Mutating a nanobody against the Fe-S cluster assembly protein HesB

The target was HesB from Pseudonocardiaceae: MLVLTPAAVAVVNTLTTAQGWSEDAGLRISAADAPEEGRLQVELAPEPAAQDQVLADSGARVFLDPSAASTLDDKVLDADIDEQGAAHFVLGAQTNDNHTP

The starting nanobody, numbered sequentially along its chain, was: QVQLQESGGGLVQPGGSLRLSCAASGLTSSINAMGWFRQAPGKEREFVAMIRWIRGSTDYADSVKGRFTISRDNGKNTVYLQMDSLKPEDTAVYYCAAISINYIPGPRPGAYDSWGQGTQVTVSS

Predicted starting complex, target first:
Amino acid sequence: MLVLTPAAVAVVNTLTTAQGWSEDAGLRISAADAPEEGRLQVELAPEPAAQDQVLADSGARVFLDPSAASTLDDKVLDADIDEQGAAHFVLGAQTNDNHTP
Amino acid sequence: QVQLQESGGGLVQPGGSLRLSCAASGLTSSINAMGWFRQAPGKEREFVAMIRWIRGSTDYADSVKGRFTISRDNGKNTVYLQMDSLKPEDTAVYYCAAISINYIPGPRPGAYDSWGQGTQVTVSS
């Protein structure tokens, strides 16, 4: 299962609050191309799609299409906001200590 | 849209060094990461190195770790690849590439949505 850093939780909450959508809104991660080509796209969504895996952490919601859910199962999502207010999402590997929320 | 221009390629002896540069222009505020790939004749394009824009964290292919260093000029939208201890197997066309903010960075060519035209690096002969 994908894990979010505290920074990623904060960034997702900031972005979804700025949209003014319902509390069901979240960050959607999906395959942009064929799975073997490997590009994962991020976007804000007002709700998950029917087949999305839904993750929630401290009010932050992340929606993973089936391909992203498989690809990200052993990853950590991290994020920062730059001086222009743009979010930068990156992936890391989960630690051997296996943190649980 | 982001445009990428490589420079610094050339001919060098084994054990020598080169520094490649990649200048980004256009919508450079949309860059999430930049990296380098290389392609030798008859081979697939392979990942060399990547640098993430905000924190500056880097990833390298195993074949270049300890010999190549990717870096970024904070005052310019320019990325560098310092190549030391060059070997004949490093001979290739080197391509600069970028990943926009809308995509999550990764080492596969498909993660990159902007590409330069390439610069030739030849190590011996």

All structures and binding changes described here were computed predictions, not measurements.

The first mutant carried P105N in the binder's CDR3 loop, and its predicted affinity fell below that of the starting design. P105 had rested against V90, on a strand of the target, whereas the mutant could not be placed reliably. Asparagine is more polar and more flexible than proline, so the mutation may have cost both a nonpolar contact and some loop rigidity.

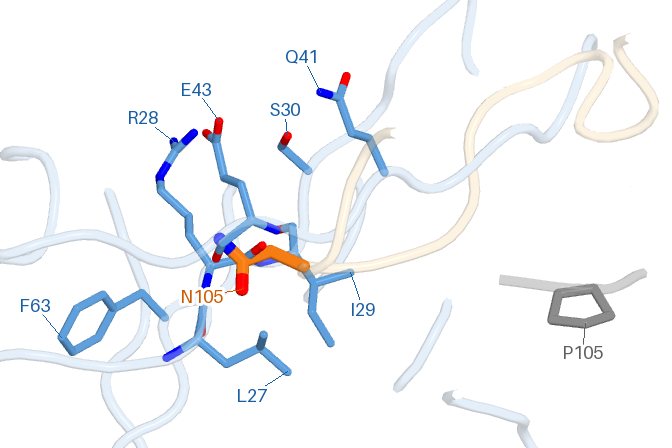
P105N is overlaid on the earlier pose near target I29, Q41 and E43, with the old side chain gray, the new one orange and target residues blue. In every panel, a dashed line is a polar contact in that particular model; the discussion ignores those that don't recur across predictions.

Against the running best, still the starting design, D113W in CDR3 was predicted to lose on binding. D113 had only grazed the target's R39, and with tryptophan no dependable complex emerged. A large aromatic ring may have been hard to accommodate there, or the negative charge may have mattered near the arginine.

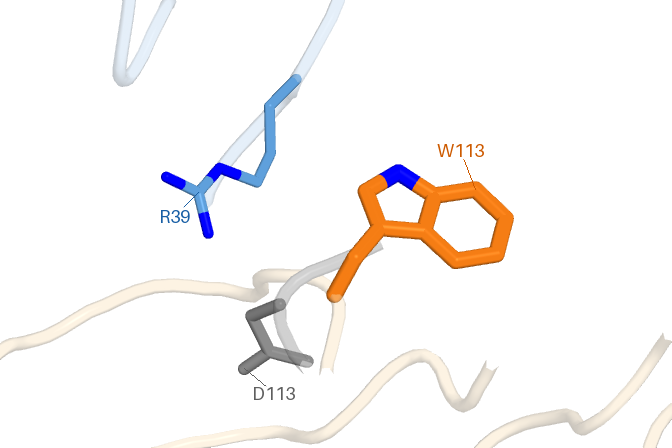
D113W is overlaid on the earlier pose beside target R39.

The modelled interaction with the target suffered with Y103R. This CDR3 tyrosine had lain against the target's A32, R39 and Q41, but the mutant had no clear binding position. Arginine removed a flat packing surface and would have brought a positive charge close to R39, either of which could account for the loss.

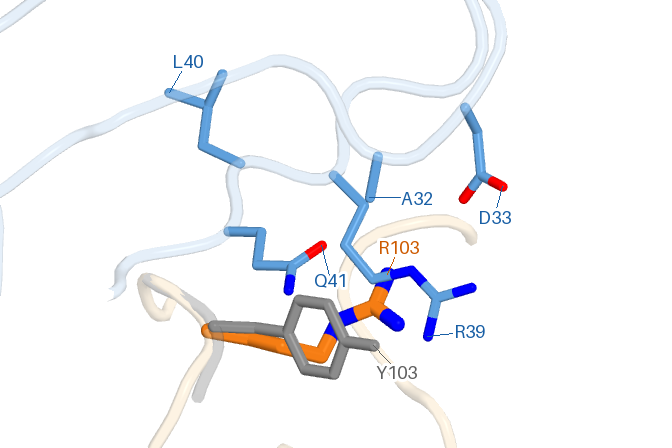
Y103R is superimposed on the earlier pose among target A32, R39 and Q41.

In the N32L mutant, predicted recognition of the target was poorer. N32, in CDR1, had packed against the target's H88 and formed hydrogen bonds to that residue and to the backbone of F89. A leucine side chain can make neither bond, which may be why the mutant's placement was uncertain. The starting design remained the running best.

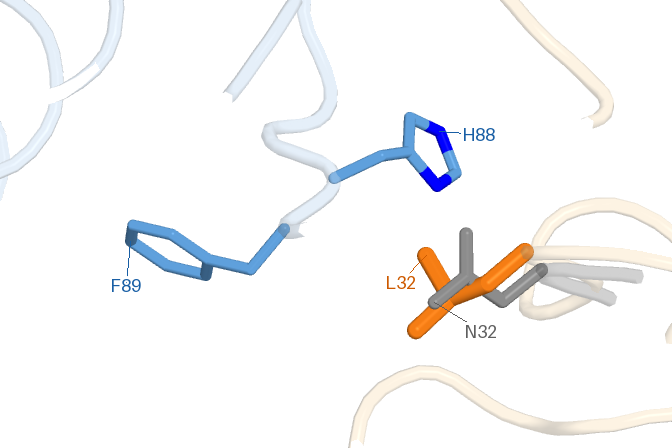
N32L is shown with target H88 and F89.

The predicted verdict on D113E was far better binding, and this mutant became the running best. The local contacts did not explain the gain: D113 had brushed the target's R39, while E113 held no consistent contact. Elsewhere, the binder's R55 gained packing against target D78, already its salt-bridge partner. Glutamate keeps the charge that tryptophan had removed and adds one methylene group, so it may have helped indirectly.

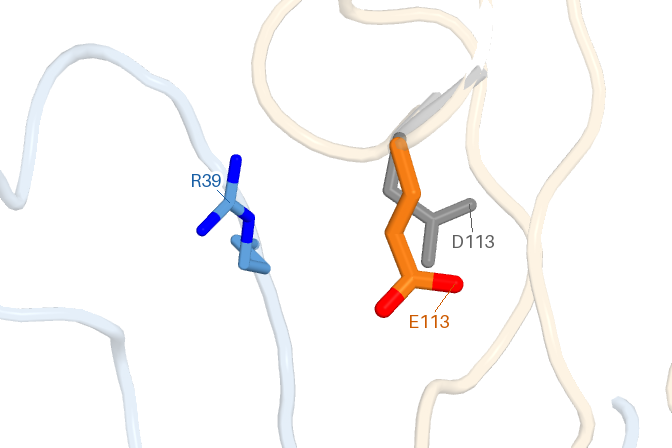
D113E is shown beside target R39.

The G110P mutation in CDR3 was predicted to hurt binding badly. The backbone of G110 had made a hydrogen bond to the target's R39, and the mutant found no convincing fit. Proline lacks an amide hydrogen and cannot adopt many conformations open to glycine, so it probably disturbed this stretch of the loop.

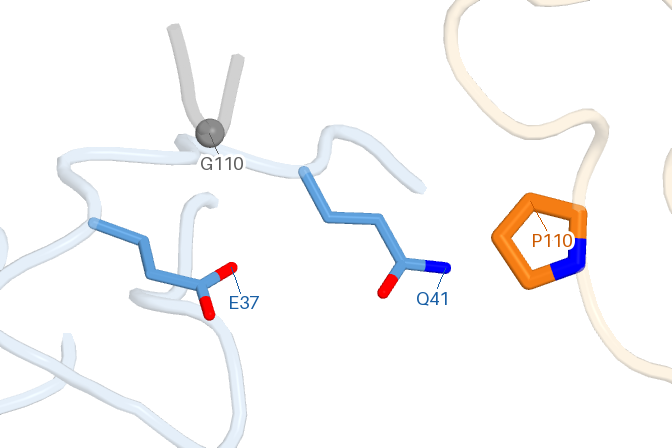
G110P is overlaid on the earlier pose near target E37 and Q41.

With N32D on the binder, computed affinity dropped far below the running best. No trustworthy arrangement replaced the one in which N32 had bonded to target H88 and F89. Aspartate has nearly the shape of asparagine, but it is charged and lacks the side-chain hydrogen-bond donor. Taken with N32L, this suggested that the neutral amide itself mattered.

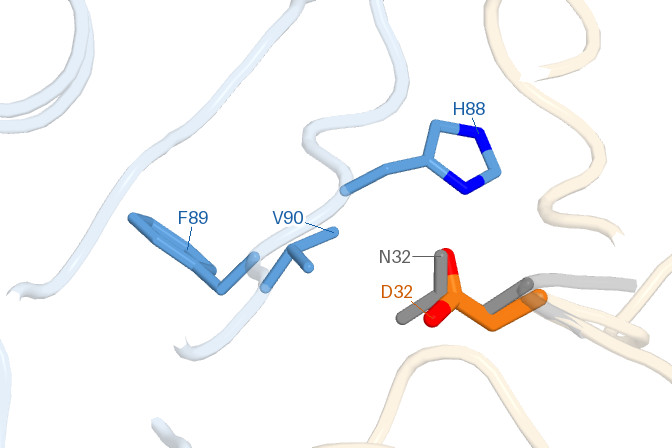
N32D is shown with target H88, F89 and V90.

Against the running best, I104Y was expected to lose heavily on binding. In the starting complex, this CDR3 isoleucine had nestled among the target's I29, L40, V42, V90 and L91, while its backbone bonded to that of L40. The mutant could not be positioned with confidence. Tyrosine's long ring and polar hydroxyl probably fitted this aliphatic patch less well than a compact, branched side chain.

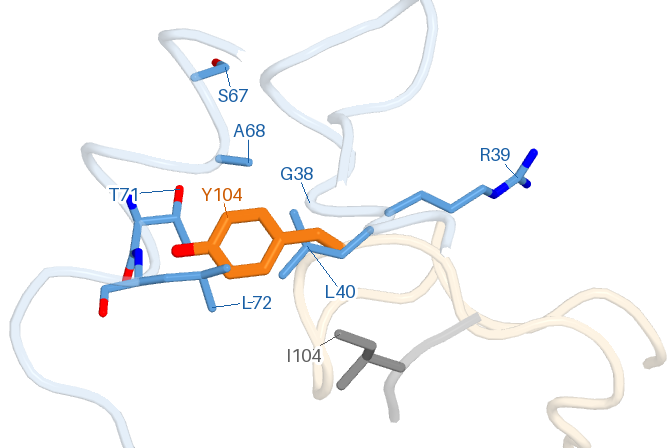
I104Y is superimposed on the earlier pose near target R39, L40, T71 and L72.

The modelled interaction benefited from G106M in CDR3, which joined D113E in the running best. Glycine had made no lasting contact, whereas methionine reached the target's R39, L40 and L91. Its flexible, nonpolar chain seemed well suited to covering the two leucines. The binder's I104 lost its packing against target L40 and V90, but the new contacts apparently outweighed that cost.

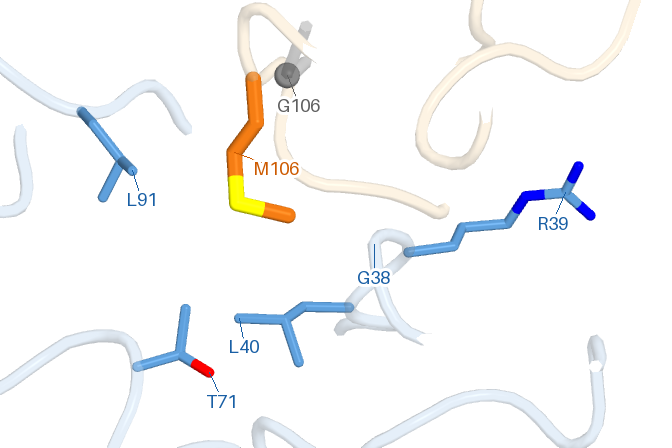
G106M is shown among target R39, L40, T71 and L91.

In the A111S mutant, predicted recognition of the target was essentially unchanged. Both alanine and serine at this CDR3 position only skimmed the target's R39, so the added hydroxyl appeared to find nothing useful to do. The mutation was not kept.

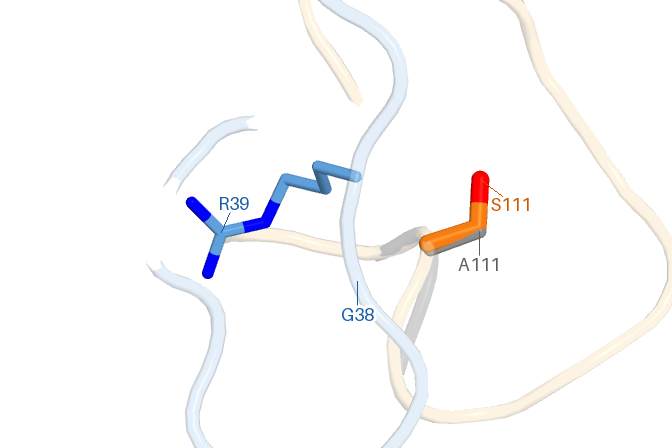
A111S is shown beside target G38 and R39.

In a word, predicted binding with I54L/R55L was better, and both CDR2 mutations were carried forward. L54 kept the isoleucine's contacts with target D80, D82 and H88 and added I81. L55 gave up the arginine's salt bridges to target D78 and D80, yet still lay against both and also reached A79 and V90. The binder's N32 lost its packing against H88 but retained its hydrogen bonds. Broader nonpolar coverage of this strand may have been worth more than charge pairing, since exposed salt bridges compete with water. Neither mutation was tested alone, so the credit could not be divided.

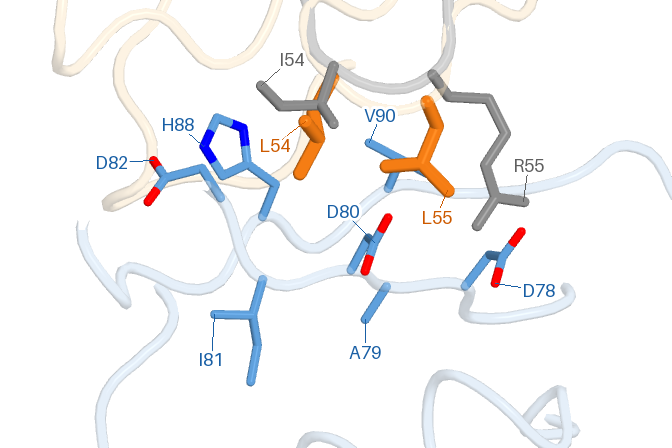
I54L/R55L is shown along target D78 to D82, with H88 and V90.

The R108S/Y112N pair in CDR3 was predicted to damage binding severely. R108 had formed a hydrogen bond to the backbone of target G38, and the backbone of Y112 had formed one to target R39. The double mutant had no well-defined place on the target, and this result alone could not show which mutation was responsible.

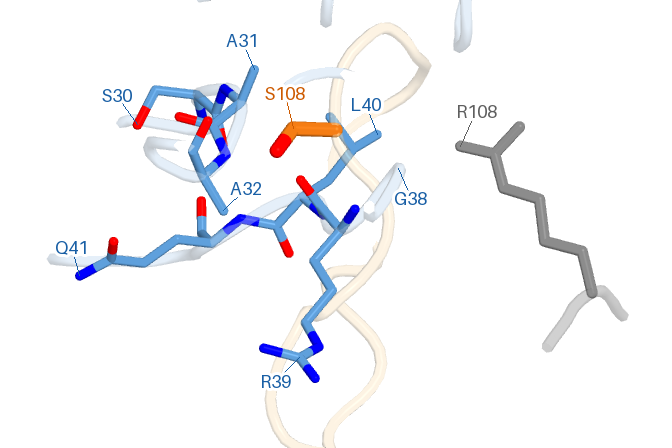
R108S, from R108S/Y112N, is overlaid on the earlier pose near target G38, R39 and L40.

With A111P on the binder, computed affinity roughly matched the running best. Where alanine had hardly met the target's R39, proline packed against it and made a backbone hydrogen bond, and the binder's M106 gained a contact with target T71. These extra contacts brought no clear benefit, for reasons the structure did not reveal, and A111 stayed.

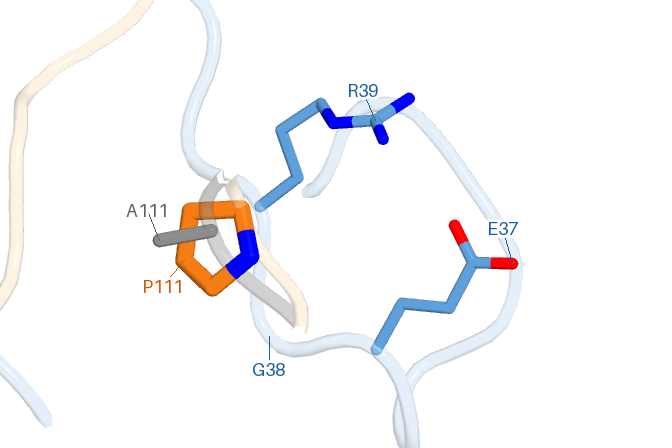
A111P is shown with target E37, G38 and R39.

Against the running best, N102I lost by a wide margin in predicted binding. N102, in CDR3, had paired with the target's V42 through a hydrogen bond between their backbones, and the mutant gave no reliable complex. Isoleucine could in principle make the same bond, so its side chain perhaps crowded the site or altered the loop's shape.

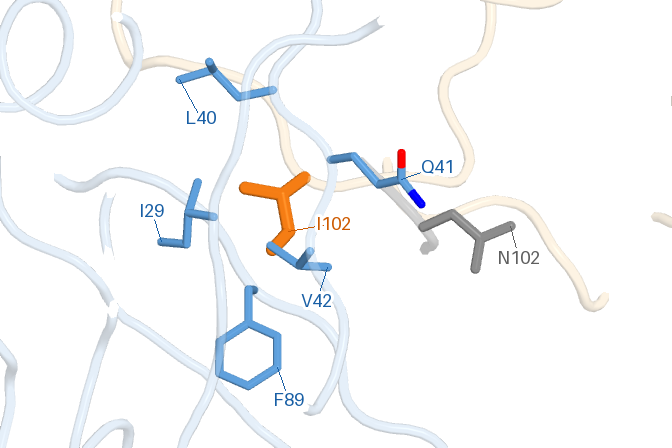
N102I is superimposed on the earlier pose near target L40, Q41, V42 and F89.

The modelled interaction was largely unaffected by R108S alone, and the running best kept its arginine. Serine gave up the hydrogen bond to target G38 and made no regular contact in its place, so that bond appeared dispensable. This pointed to Y112N, alone or in combination, as the source of the earlier double mutant's loss. Because Y112 had contacted the target through its backbone, its ring may have served to support CDR3.

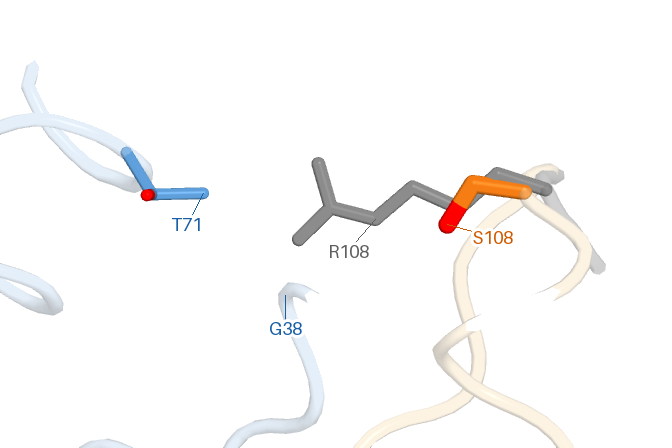
R108S is shown with target G38 and T71.

In the N102W mutant, predicted recognition of the target was much poorer. The binder's position became doubtful, and with it the backbone pairing to target V42. Isoleucine and tryptophan differ greatly in shape, but both are bulkier and more hydrophobic than asparagine, suggesting that a small polar residue suited this position.

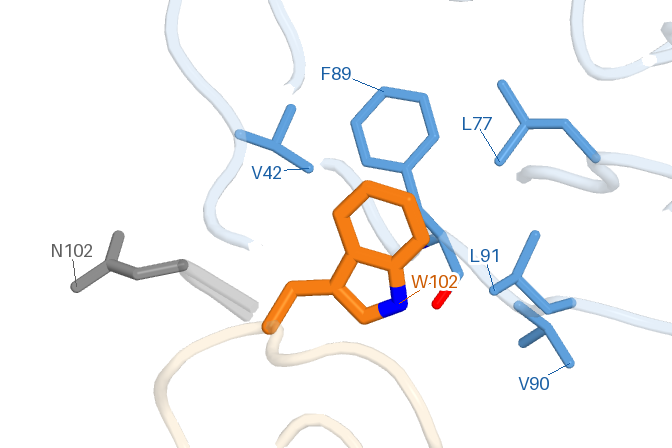
N102W is shown near target V42, L77, F89 and L91.

The predicted verdict on L55Y/Y112E was far worse binding. L55 had covered the target's D78, A79, D80 and V90, and the backbone of Y112 had bonded to target R39, but the mutant settled into no credible orientation. Tyrosine may have been too bulky in CDR2, or the loss of the ring at 112 may have unsettled CDR3. The two effects could not be separated.

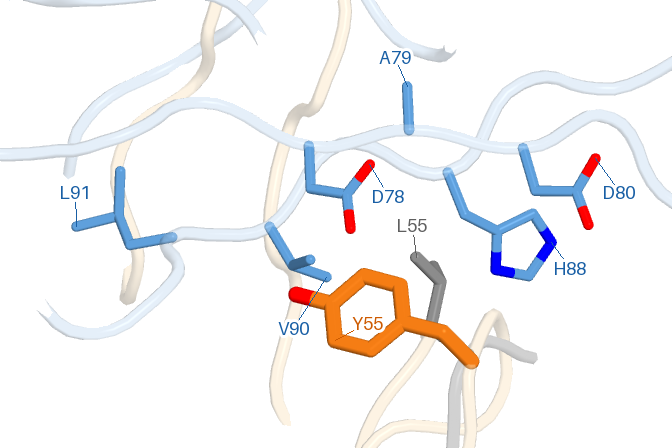
L55Y, from L55Y/Y112E, is overlaid on the earlier pose near target D78, A79, D80 and V90.

The P105L/E113Q pair was predicted to weaken binding greatly. In the running best, P105 touched the target's V90 and E113 by now lay against its R39, while the mutant's contacts could not be established. Leucine kept the nonpolar character but removed proline's constraint, and glutamine kept the length but removed the charge. Either might have been costly, in line with P105N and D113W, though neither was isolated.

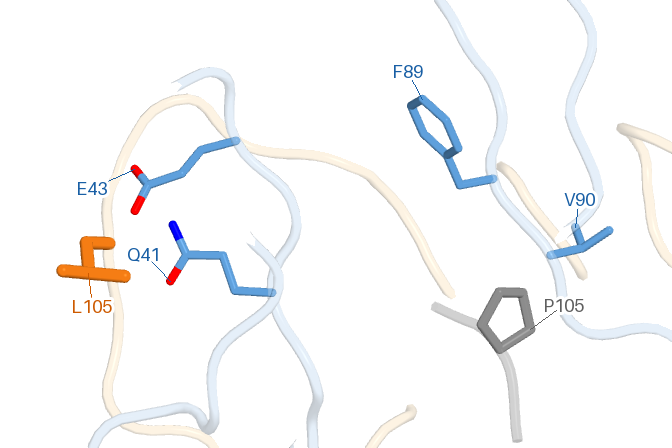
P105L, from P105L/E113Q, is superimposed on the earlier pose near target Q41, F89 and V90.

With N32S/L55G on the binder, computed affinity decreased sharply relative to the running best. S32 lost the asparagine's hydrogen bonds to target H88 and F89 and only just reached H88. G55 kept none of the leucine's packing along the target strand, and the binder's P105 also lost contact with target V90. Shortening both side chains probably loosened CDR1 and CDR2 together, although the share of each was unknown.

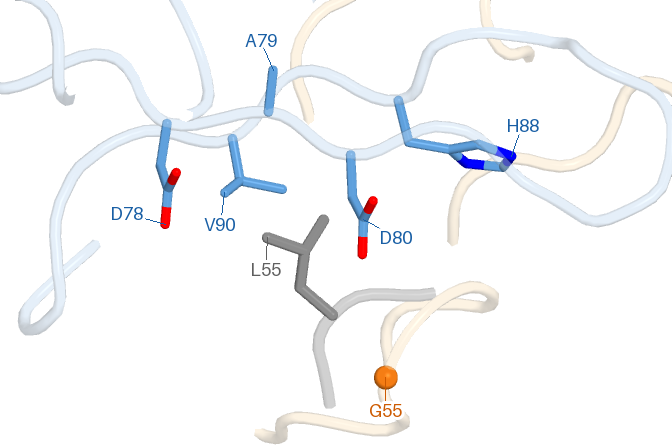
L55G, from N32S/L55G, is shown with target D78, A79, D80 and V90.

The best design overall carried I54L/R55L/G106M/D113E. It had a confidently modelled interface and was predicted to bind far better than the starting nanobody.

Its sequence was: QVQLQESGGGLVQPGGSLRLSCAASGLTSSINAMGWFRQAPGKEREFVAMIRWLLGSTDYADSVKGRFTISRDNGKNTVYLQMDSLKPEDTAVYYCAAISINYIPMPRPGAYESWGQGTQVTVSS

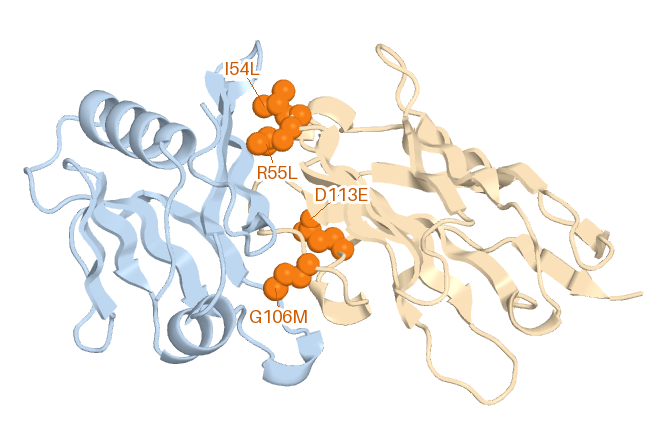
The final complex is shown with the target pale blue, the binder pale orange and the side chains of I54L/R55L/G106M/D113E as orange spheres.

The predictions favored a binder whose CDR3 paired with the target's backbone, through N102 to target V42 and I104 to target L40, and covered the hydrophobic strand residues nearby. That meant a small polar residue at 102, an aromatic ring at 103, a compact aliphatic side chain at 104, proline at 105 and a flexible nonpolar chain at 106. Around the target's R39, they favored glycine at binder position 110, glutamate at 113 and probably tyrosine at 112, while 108 and 111 tolerated the single mutations tried. In the other loops, they favored a neutral amide at 32 to bond with target H88 and F89, and leucines together at 54 and 55 along target D78 to D82, despite that stretch's acidity.

The changes to avoid in the binder, according to the same predictions, were replacing the amide at 32, adding hydrophobic bulk at 102, putting arginine at 103 or a large ring at 104, giving up proline at 105 or introducing it at 110, and probably removing the negative charge at 113.